Designing a Minibinder Against a Bacterial Cupin Domain Protein

A tryptophan is the most distinctive residue of this binding site. It sits on a strand of our target, a bacterial cupin domain protein, in a surface made of aromatic and aliphatic side chains, a few charged groups and several loops.

The target sequence is: MIAAPLVAVHHVEDYAGGIQLKELDLEEAGERVTPFKASIITVPPGITTPVDQHDVRECWVVISGRGELTSEGVSTPLEPGSVTYFASQRSHQVRNTGTDELKFFSAWWSVNG

The starting binder, a helical minibinder of 93 residues, is: DNDDDDLTNEEFIELMRDMIPIFKVIFGLMLAEFADQLSPEELRNFGEELDGIIKDMKEFIEDGRVDPEIFEEVQERFQQLFSQMFRAVEENQ

Predicted complex (target, then binder):
């Protein structure tokens, strides 16, 4: 029994290839209690995500599985506990290189000047 | 070579500043999610390590000098912390 789930899931979005994004409910009484939004993302074995690139900054923490992250032409292996940080407009794409689901936390936020 | 492609000192500082609130909240959420699968000692140790990382990050930011090696060290410390937590959770199942 999960005594305290990670947080309630607000939305579940399904993408091509079986990629799934579960956006977390980080609001309390209608107000956001964090300066960022976050999701749990799952990528099935052998699947490669589309290349993503955006103004928001983004951070990943790998929960389970294995992958290969490609960002700005550099590839890095991912495993549980891997942490990665993407500044604004840095491209990123991950391939699940394992035989199990690749699952990671994604947090993203806007830069305010 | 690394020097030409390194982020500016200001860019590293901004990135490190952004990481503090994000990792504090994400790690807290993960500890709460897995609290039933971790011992009180494990919870305390992980929290203390997070606090140490955050303290060092704040000092680097205050000094105004963050180079690629310092940023990489901070990232590696978070990776070690999260990896240790997930390993403990898996072992306790």
């Amino acid at each position: 029994m999960i005594a305290a789930p990670l947080v309630a899931v607000h939305h579940v979005e399904d993408y091509a290839g079986g990629i799934q994004l579960k956006e977390l409910d980080l609001e309390e009484a209608g107000e956001r209690v964090t300066p960022f939004k976050a999701s749990i993302i799952t990528v099935p074995p052998g699947i490669t995500t589309p290349v993503d690139q955006h103004d928001v900054r983004e951070c990943w923490v790998v929960i389970s599985g294995r992958g290969e992250l490609t960002s700005e032409g550099v590839s890095t292996p991912l495993e549980p506990g891997s942490v990665t940080y993407f500044a604004s407009q840095r491209s990123h794409q991950v391939r699940n290189t394992g035989t199990d689901e690749l699952k990671f936390f994604s947090a993203w936020w806007s830069v305010n000047g | 070579d690394n020097d030409d492609d390194d982020l500016t000192n200001e860019e590293f500082i901004e990135l490190m500043r952004d990481m503090i609130p994000i990792f504090k909240v994400i790690f807290g959420l993960m500890l709460a999610e897995f609290a039933d699968q971790l011992s009180p000692e494990e919870l305390r140790n992980f929290g203390e390590e997070l606090d140490g990382i955050i303290k060092d990050m704040k000092e680097f930011i205050e000094d105004g000098r963050v180079d690629p090696e310092i940023f990489e060290e901070v990232q590696e410390r978070f990776q070690q912390l999260f990896s240790q937590m997930f390993r403990a959770v898996e072992e306790n199942q």

Every structure and every verdict on binding here comes from computation, and none from experiment.

At the start, the binder's first helix lays Ile22, Phe23, Val25, Ile26, Leu29 and Met30 across a nonpolar target surface that includes Phe36, Val61, Phe105 and Trp109, while its Glu14 and Asp18 form salt bridges with target Arg57. The third helix runs past target Tyr85, Val83 and Ile63. Each candidate mutates the baseline, meaning the best binder so far, and is compared with it.

The first candidate carries Q75L and S83Q in the third helix. Binder Gln75 rests on target Val83 and hydrogen bonds to its backbone, and Ser83 bonds to the backbone of target Pro80. The pair is predicted to be highly favorable for binding. Leu75 only grazes the target, while Gln83 hydrogen bonds to target Glu79 and lies against Gly81. The first helix gains nonpolar contacts and loses both salt bridges to Arg57. The longer reach of glutamine and a reseated helix may both help, but neither mutation is tested alone. Both enter the baseline.

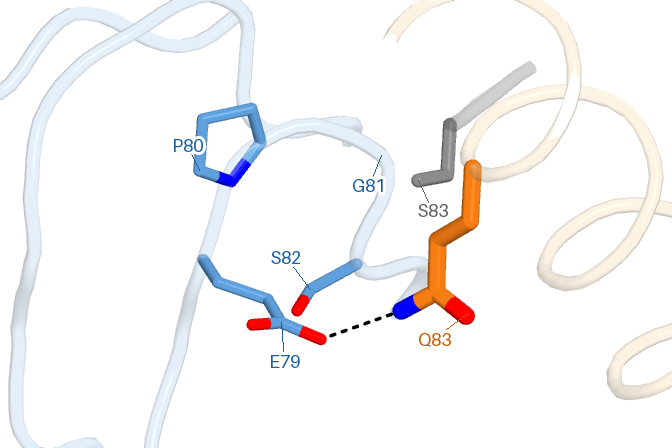
Binder mutation S83Q, with the old side chain in gray, the new one in orange, and target Glu79, Pro80, Gly81 and Ser82 in blue. Dashes in these pictures mark polar contacts in a single prediction; only those that persist from model to model count as bonds in the text.

Next the binder is changed by A32K and F82K. Ala32, in the first helix, brushes target Ala3 and Ala4, and Phe82, in the third, covers target Val61, Gly81 and Val83. What follows for predicted binding is severe impairment. The complex cannot be modelled reliably, so there are no new contacts to read. A plausible cause is the cost of burying a charged lysine against two valines, though A32K may contribute.

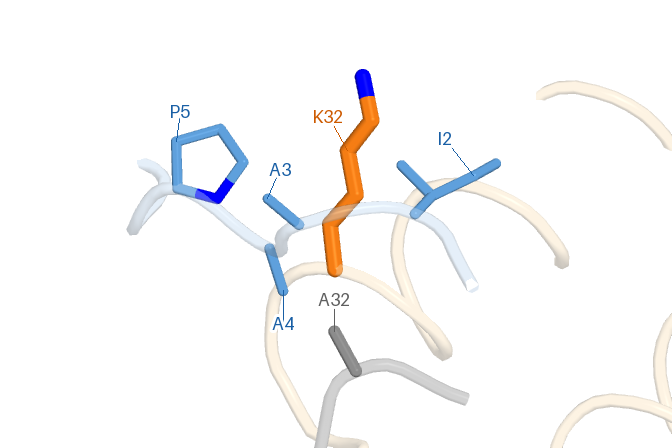
Binder mutation A32K beside target Ile2, Ala3, Ala4 and Pro5.

Now consider E14S, L29F and L75V. Binder Leu29 sits against target Val7 and Phe105, whereas Glu14 just reaches target Asn112 and Leu75 skims Val83 and Tyr85. This variant's modelled binding underperforms the baseline. Phe29 keeps target Phe105 but trades Val7 for Ile40, Val75 settles on Val83, and Ser14 lightly meets Arg57. The rigid ring may fit less well than leucine, although three simultaneous changes leave the cause open.

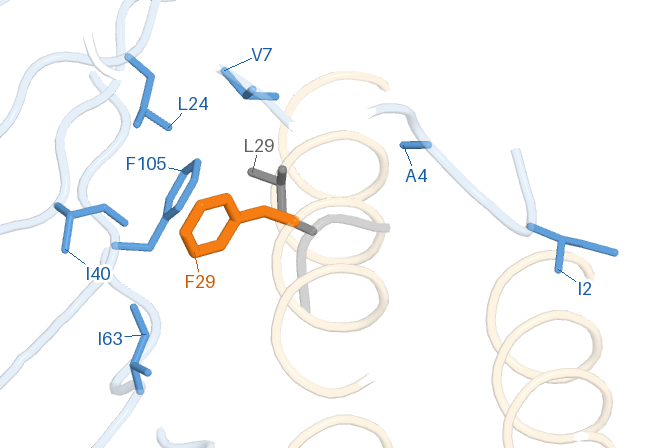
Binder mutation L29F among target residues including Val7, Ile40 and Phe105.

E33Q and F86R come together. Glu33, in the first helix, has no lasting partner, while Phe86, in the third, lies over target Ile63, Pro80 and Gly81. The combination is computed to be very unfavorable for binding, and no dependable pose emerges. Suspicion falls mainly on Arg86, which puts a charge where an aromatic ring covered a largely nonpolar patch.

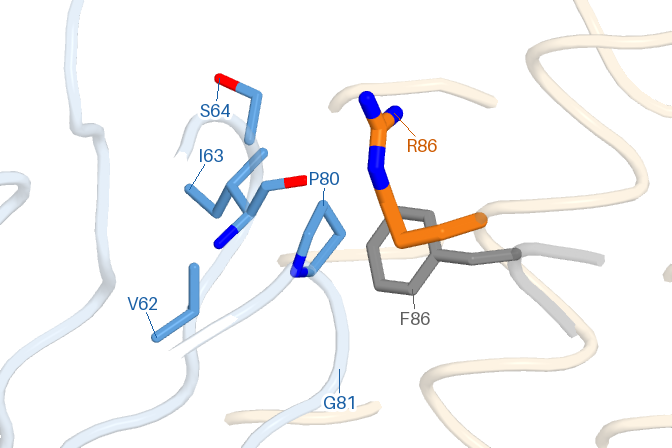
Binder mutation F86R near target Ile63, Pro80 and Gly81.

The binder is then changed by A32M alone, at the alanine that brushes target Ala3 and Ala4. The predicted consequence for binding is impairment. Met32 reaches target Pro5 and Leu6, and binder Ile22 picks up target Ala107. These contacts do not explain the loss, and they show that touching more of the target need not improve a design.

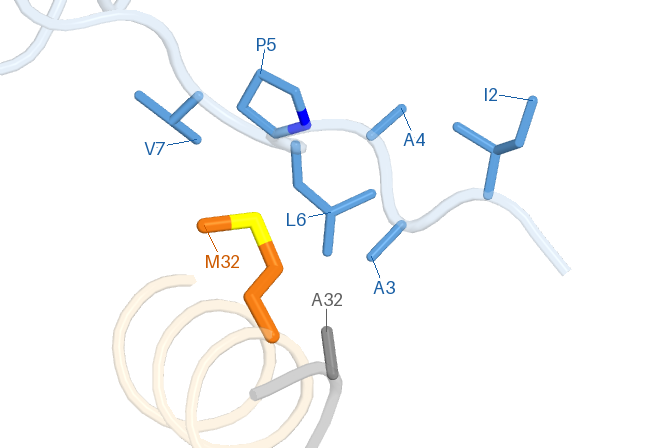
Binder mutation A32M alongside the target stretch from Ile2 to Val7.

L15Y, L29I and M30V all lie in the first helix. Leu15 contacts target Arg57 and Tyr85, Leu29 contacts Val7 and Phe105, and Met30 contacts Val61 and Ile63. The variant's expected binding falls short of the baseline. Ile29 keeps both partners, but Tyr15 loses Tyr85 and Val30 has no stable contact. Valine is probably too short to span the gap that methionine crosses, which may account for part of the loss.

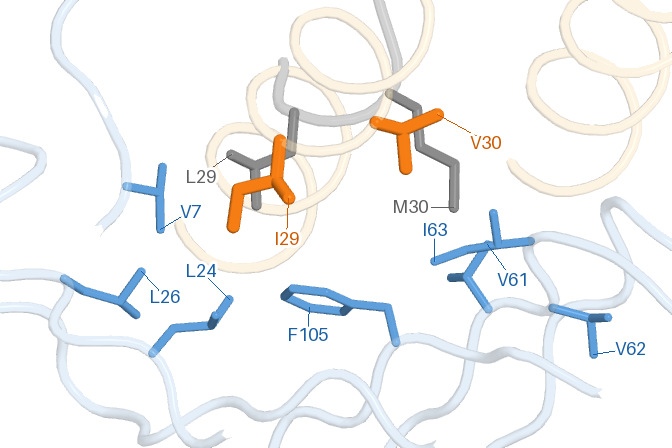
Binder mutations L29I and M30V facing target Val7, Val61, Ile63 and Phe105.

Take L29N with F71S. Binder Leu29 lies on target Val7 and Phe105, and Phe71, in the third helix, leans on target Tyr85. These mutations are predicted to be strongly unfavorable for binding. The binder can no longer be placed with confidence, presumably because small polar side chains remove hydrophobic packing from two helices at once.

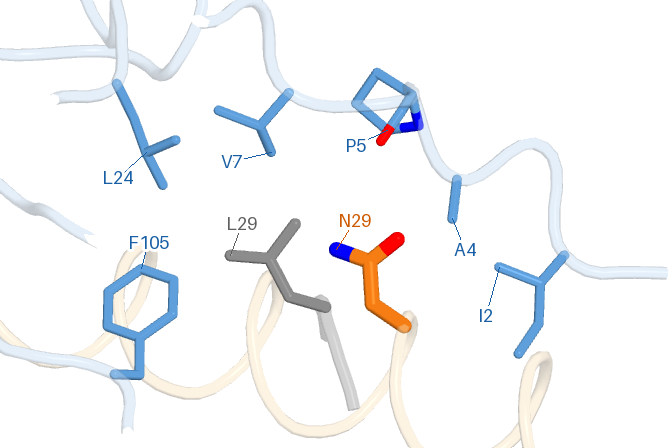
Binder mutation L29N with nearby target residues including Val7, Leu24 and Phe105.

The next changes are I22W and F82V. Binder Ile22 fits against target Phe36 and Trp109, and Phe82 spans target Val61, Gly81 and Val83. What follows in the model is a large impairment of binding. Trp22 reaches Phe36, Cys59, Val61 and Ala107 but leaves Trp109, and Val82 retains only Gly81. Binder Phe78 gains target Val83, yet Phe23 loses its packing and Gln83 its hydrogen bond. Adding bulk to one helix while removing it from the other seems to unsettle the neighbors.

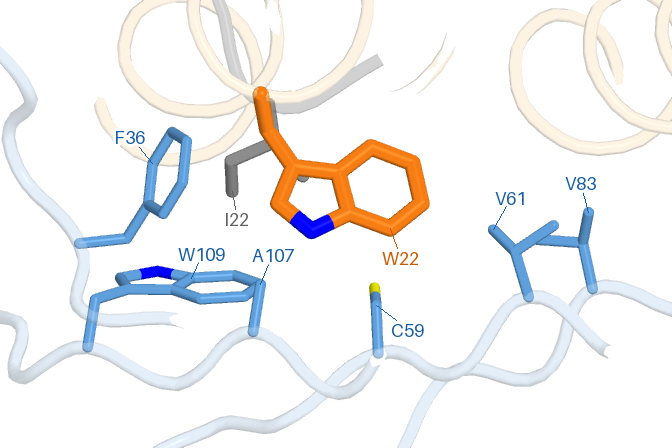
Binder mutation I22W among target Phe36, Cys59, Val61, Ala107 and Trp109.

Another candidate pairs E14L with Q79T. Binder Glu14 hardly meets the target, whereas Gln79, in the third helix, lies along target Ser82 and Val83 and hydrogen bonds to the Val83 backbone. Its predicted binding underperforms the baseline by a wide margin, with no trustworthy pose. Threonine is polar too, but is likely too short to make the same bond. An effect of Leu14 cannot be excluded.

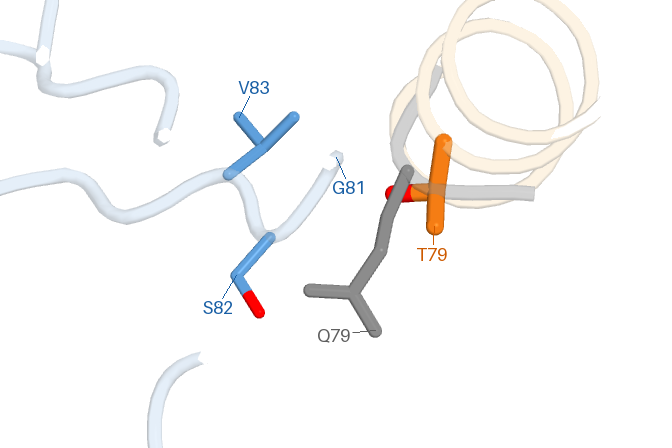
Binder mutation Q79T opposite target Gly81, Ser82 and Val83.

L29V and F82L revisit the leucine on target Val7 and Phe105 and the phenylalanine on target Val61, Gly81 and Val83. Together they are unfavorable for computed binding. Val29 holds only Phe105 and Leu82 only Val61, and binder Phe23 and Met30 also lose contacts. Both replacements are hydrophobic, which suggests that size and shape matter as well.

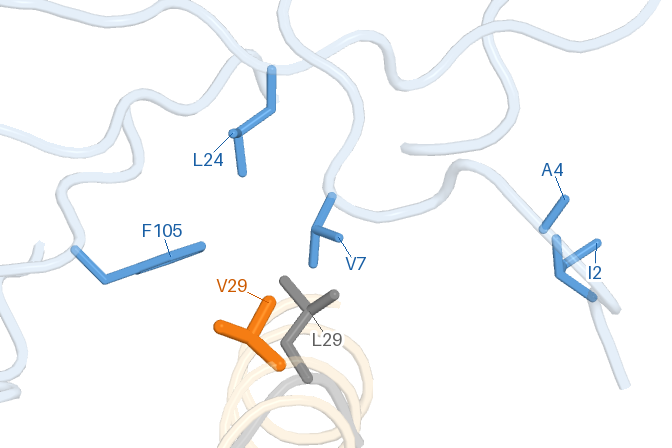
Binder mutation L29V near target Val7, Leu24 and Phe105.

The binder is now changed by V25F, at a first-helix valine that touches target Phe36. What follows for predicted binding is enhancement. Phe25 keeps Phe36 and extends to target Val7 and Leu26, and binder Asp18 regains its salt bridge with target Arg57. Here a single mutation earns the credit, probably because the ring fills nonpolar space beyond the reach of valine. V25F is carried forward.

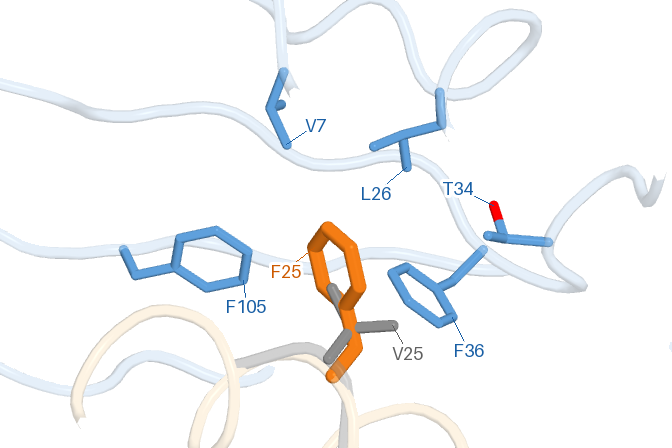
Binder mutation V25F among target Val7, Leu26, Thr34, Phe36 and Phe105.

D3V, P21A and L31M follow. Pro21, in the first helix, rests on target Pro35, while Asp3 in the N-terminal loop and Leu31 in the first helix have no regular partners. This variant's modelled binding outperforms the baseline. The backbones of binder Asn2 and Val3 hydrogen bond to target Arg90, and Asp4 bonds to target Tyr85 and replaces Asp18 in the salt bridge with Arg57. Ala21 only skims Pro35 and Phe36, Met31 stays unengaged, and Phe23 loses target Cys59. The gain may reflect the docked loop, or a more regular helix without proline. All three mutations join the baseline.

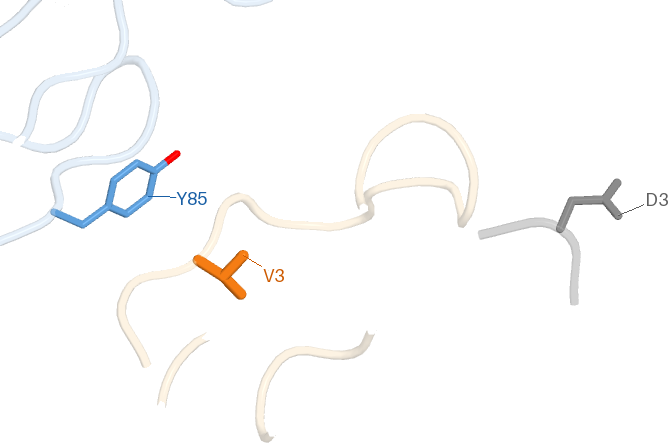
Binder mutation D3V near target Tyr85, with the old binder laid onto the new pose.

Next come A21Y and Q79F, at the alanine skimming target Pro35 and Phe36 and the glutamine bonded to the backbone of target Val83. They are expected to be very unfavorable for binding. Tyr21 lies against Pro35 and Phe36, and Phe79 against Gly81 and Ser82, but the backbone bond is gone and the binder's loop loses bonds to target Arg90. Both candidates that replace Gln79 fare badly, which points to its amide, although neither isolates it.

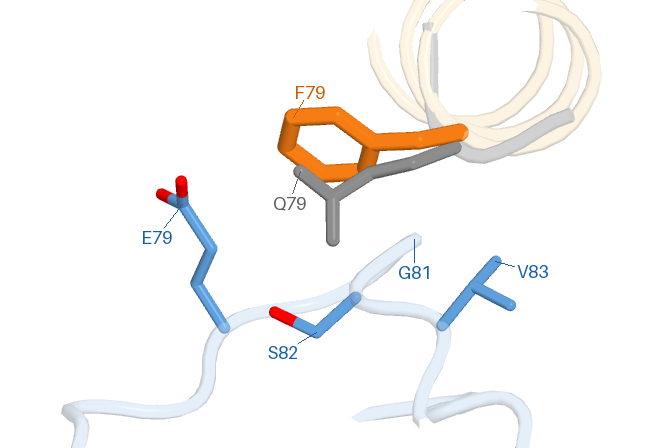
Binder mutation Q79F beside target Glu79, Gly81, Ser82 and Val83.

The first helix is changed by I26A and A32Q. Ile26 contacts target Val61 and Phe105, and Ala32 now grazes target Leu6. The computed result for binding is enhancement. Ala26 keeps Phe105, Gln32 lies against target Ala4, and binder Phe34 gains target Ile63. A smaller residue beside the bulky Phe25 may let the helix settle, or glutamine may suit this edge in a way methionine does not. Both mutations are kept.

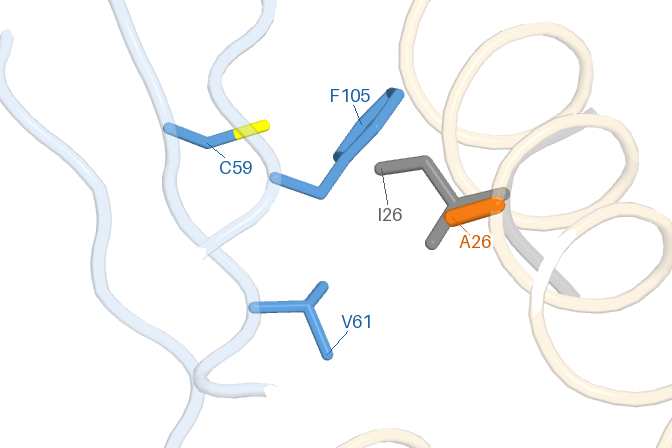
Binder mutation I26A facing target Cys59, Val61 and Phe105.

Consider N2K, D4E and F25E. In the loop, Asn2 bonds through its backbone to target Arg90, and Asp4 engages target Arg57, Tyr85 and Ala87. Phe25 nestles among target Val7, Leu24, Leu26, Phe36 and Phe105. The variant's predicted binding trails the baseline. Glu4 preserves its contacts, but the loop's bonds to Arg90 disappear as Asp1 shifts to the Tyr85 backbone. Glu25 forms a salt bridge with target Arg32 while losing Val7 and Leu24. That bridge apparently cannot repay the loosened loop and a charge in nonpolar surroundings.

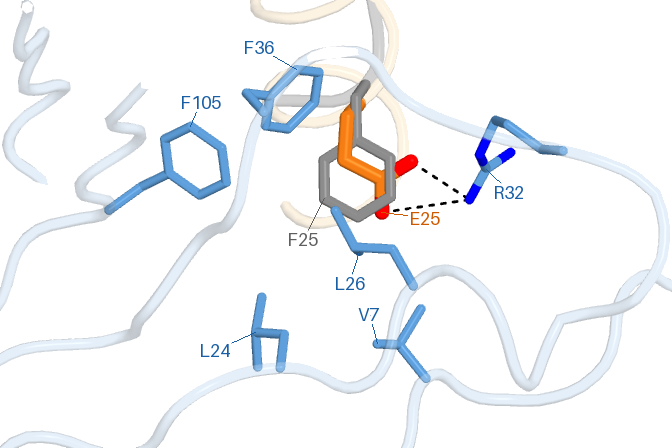
Binder mutation F25E among target Val7, Leu24, Leu26, Arg32, Phe36 and Phe105.

E33M and E76Q replace glutamates in the first and third helices, neither in regular contact with the target. The pair is predicted to be about neutral for binding. Met33 reaches target Ile63 and Gln76 remains free. The new contact may add little because binder Phe34 and Phe86 already cover Ile63. The baseline stands.

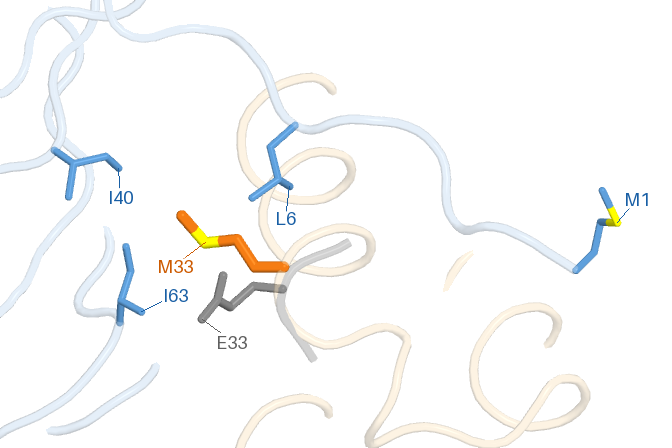
Binder mutation E33M near target Met1, Leu6, Ile40 and Ile63.

The best design overall therefore carries D3V, P21A, V25F, I26A, L31M, A32Q, Q75L and S83Q. Its interface is modelled with confidence, and its predicted binding is far better than that of the starting binder.

Its sequence is: DNVDDDLTNEEFIELMRDMIAIFKFAFGLMMQEFADQLSPEELRNFGEELDGIIKDMKEFIEDGRVDPEIFEEVLERFQQLFQQMFRAVEENQ

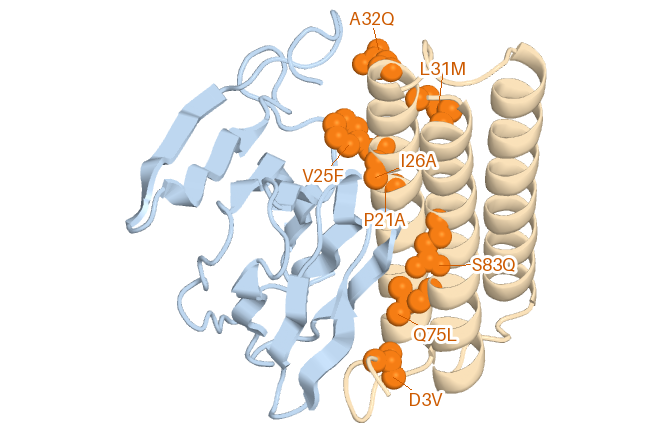
The whole final complex, with the target in pale blue, the binder in pale orange, and side chains that differ from the start as orange spheres.

What does this target want from a binder? The predictions favor a closely fitted hydrophobic core. In the first helix, that means Ile22 against target Phe36 and Trp109, an aromatic ring at position 25 reaching target Val7 and Leu26, leucine at 29 on target Phe105, and a long side chain at 30 for target Ile63, with alanine sufficient at 21 and 26. In the third helix, it means phenylalanines at 71, 82 and 86, covering target Tyr85, the Val61 and Val83 pair, and Ile63, respectively.

The predictions also favor specific polar contacts: binder Gln79 to the backbone of target Val83, Gln83 to target Glu79, and an acidic N-terminal loop against target Arg57 and Arg90. They disfavor charged or small polar residues in the core, shrinking positions 29, 30 or 82, tryptophan at 22, methionine at 32, and replacing Gln79. Only V25F and A32M are tested alone, so the other preferences are inferred from contacts and from mutations made together.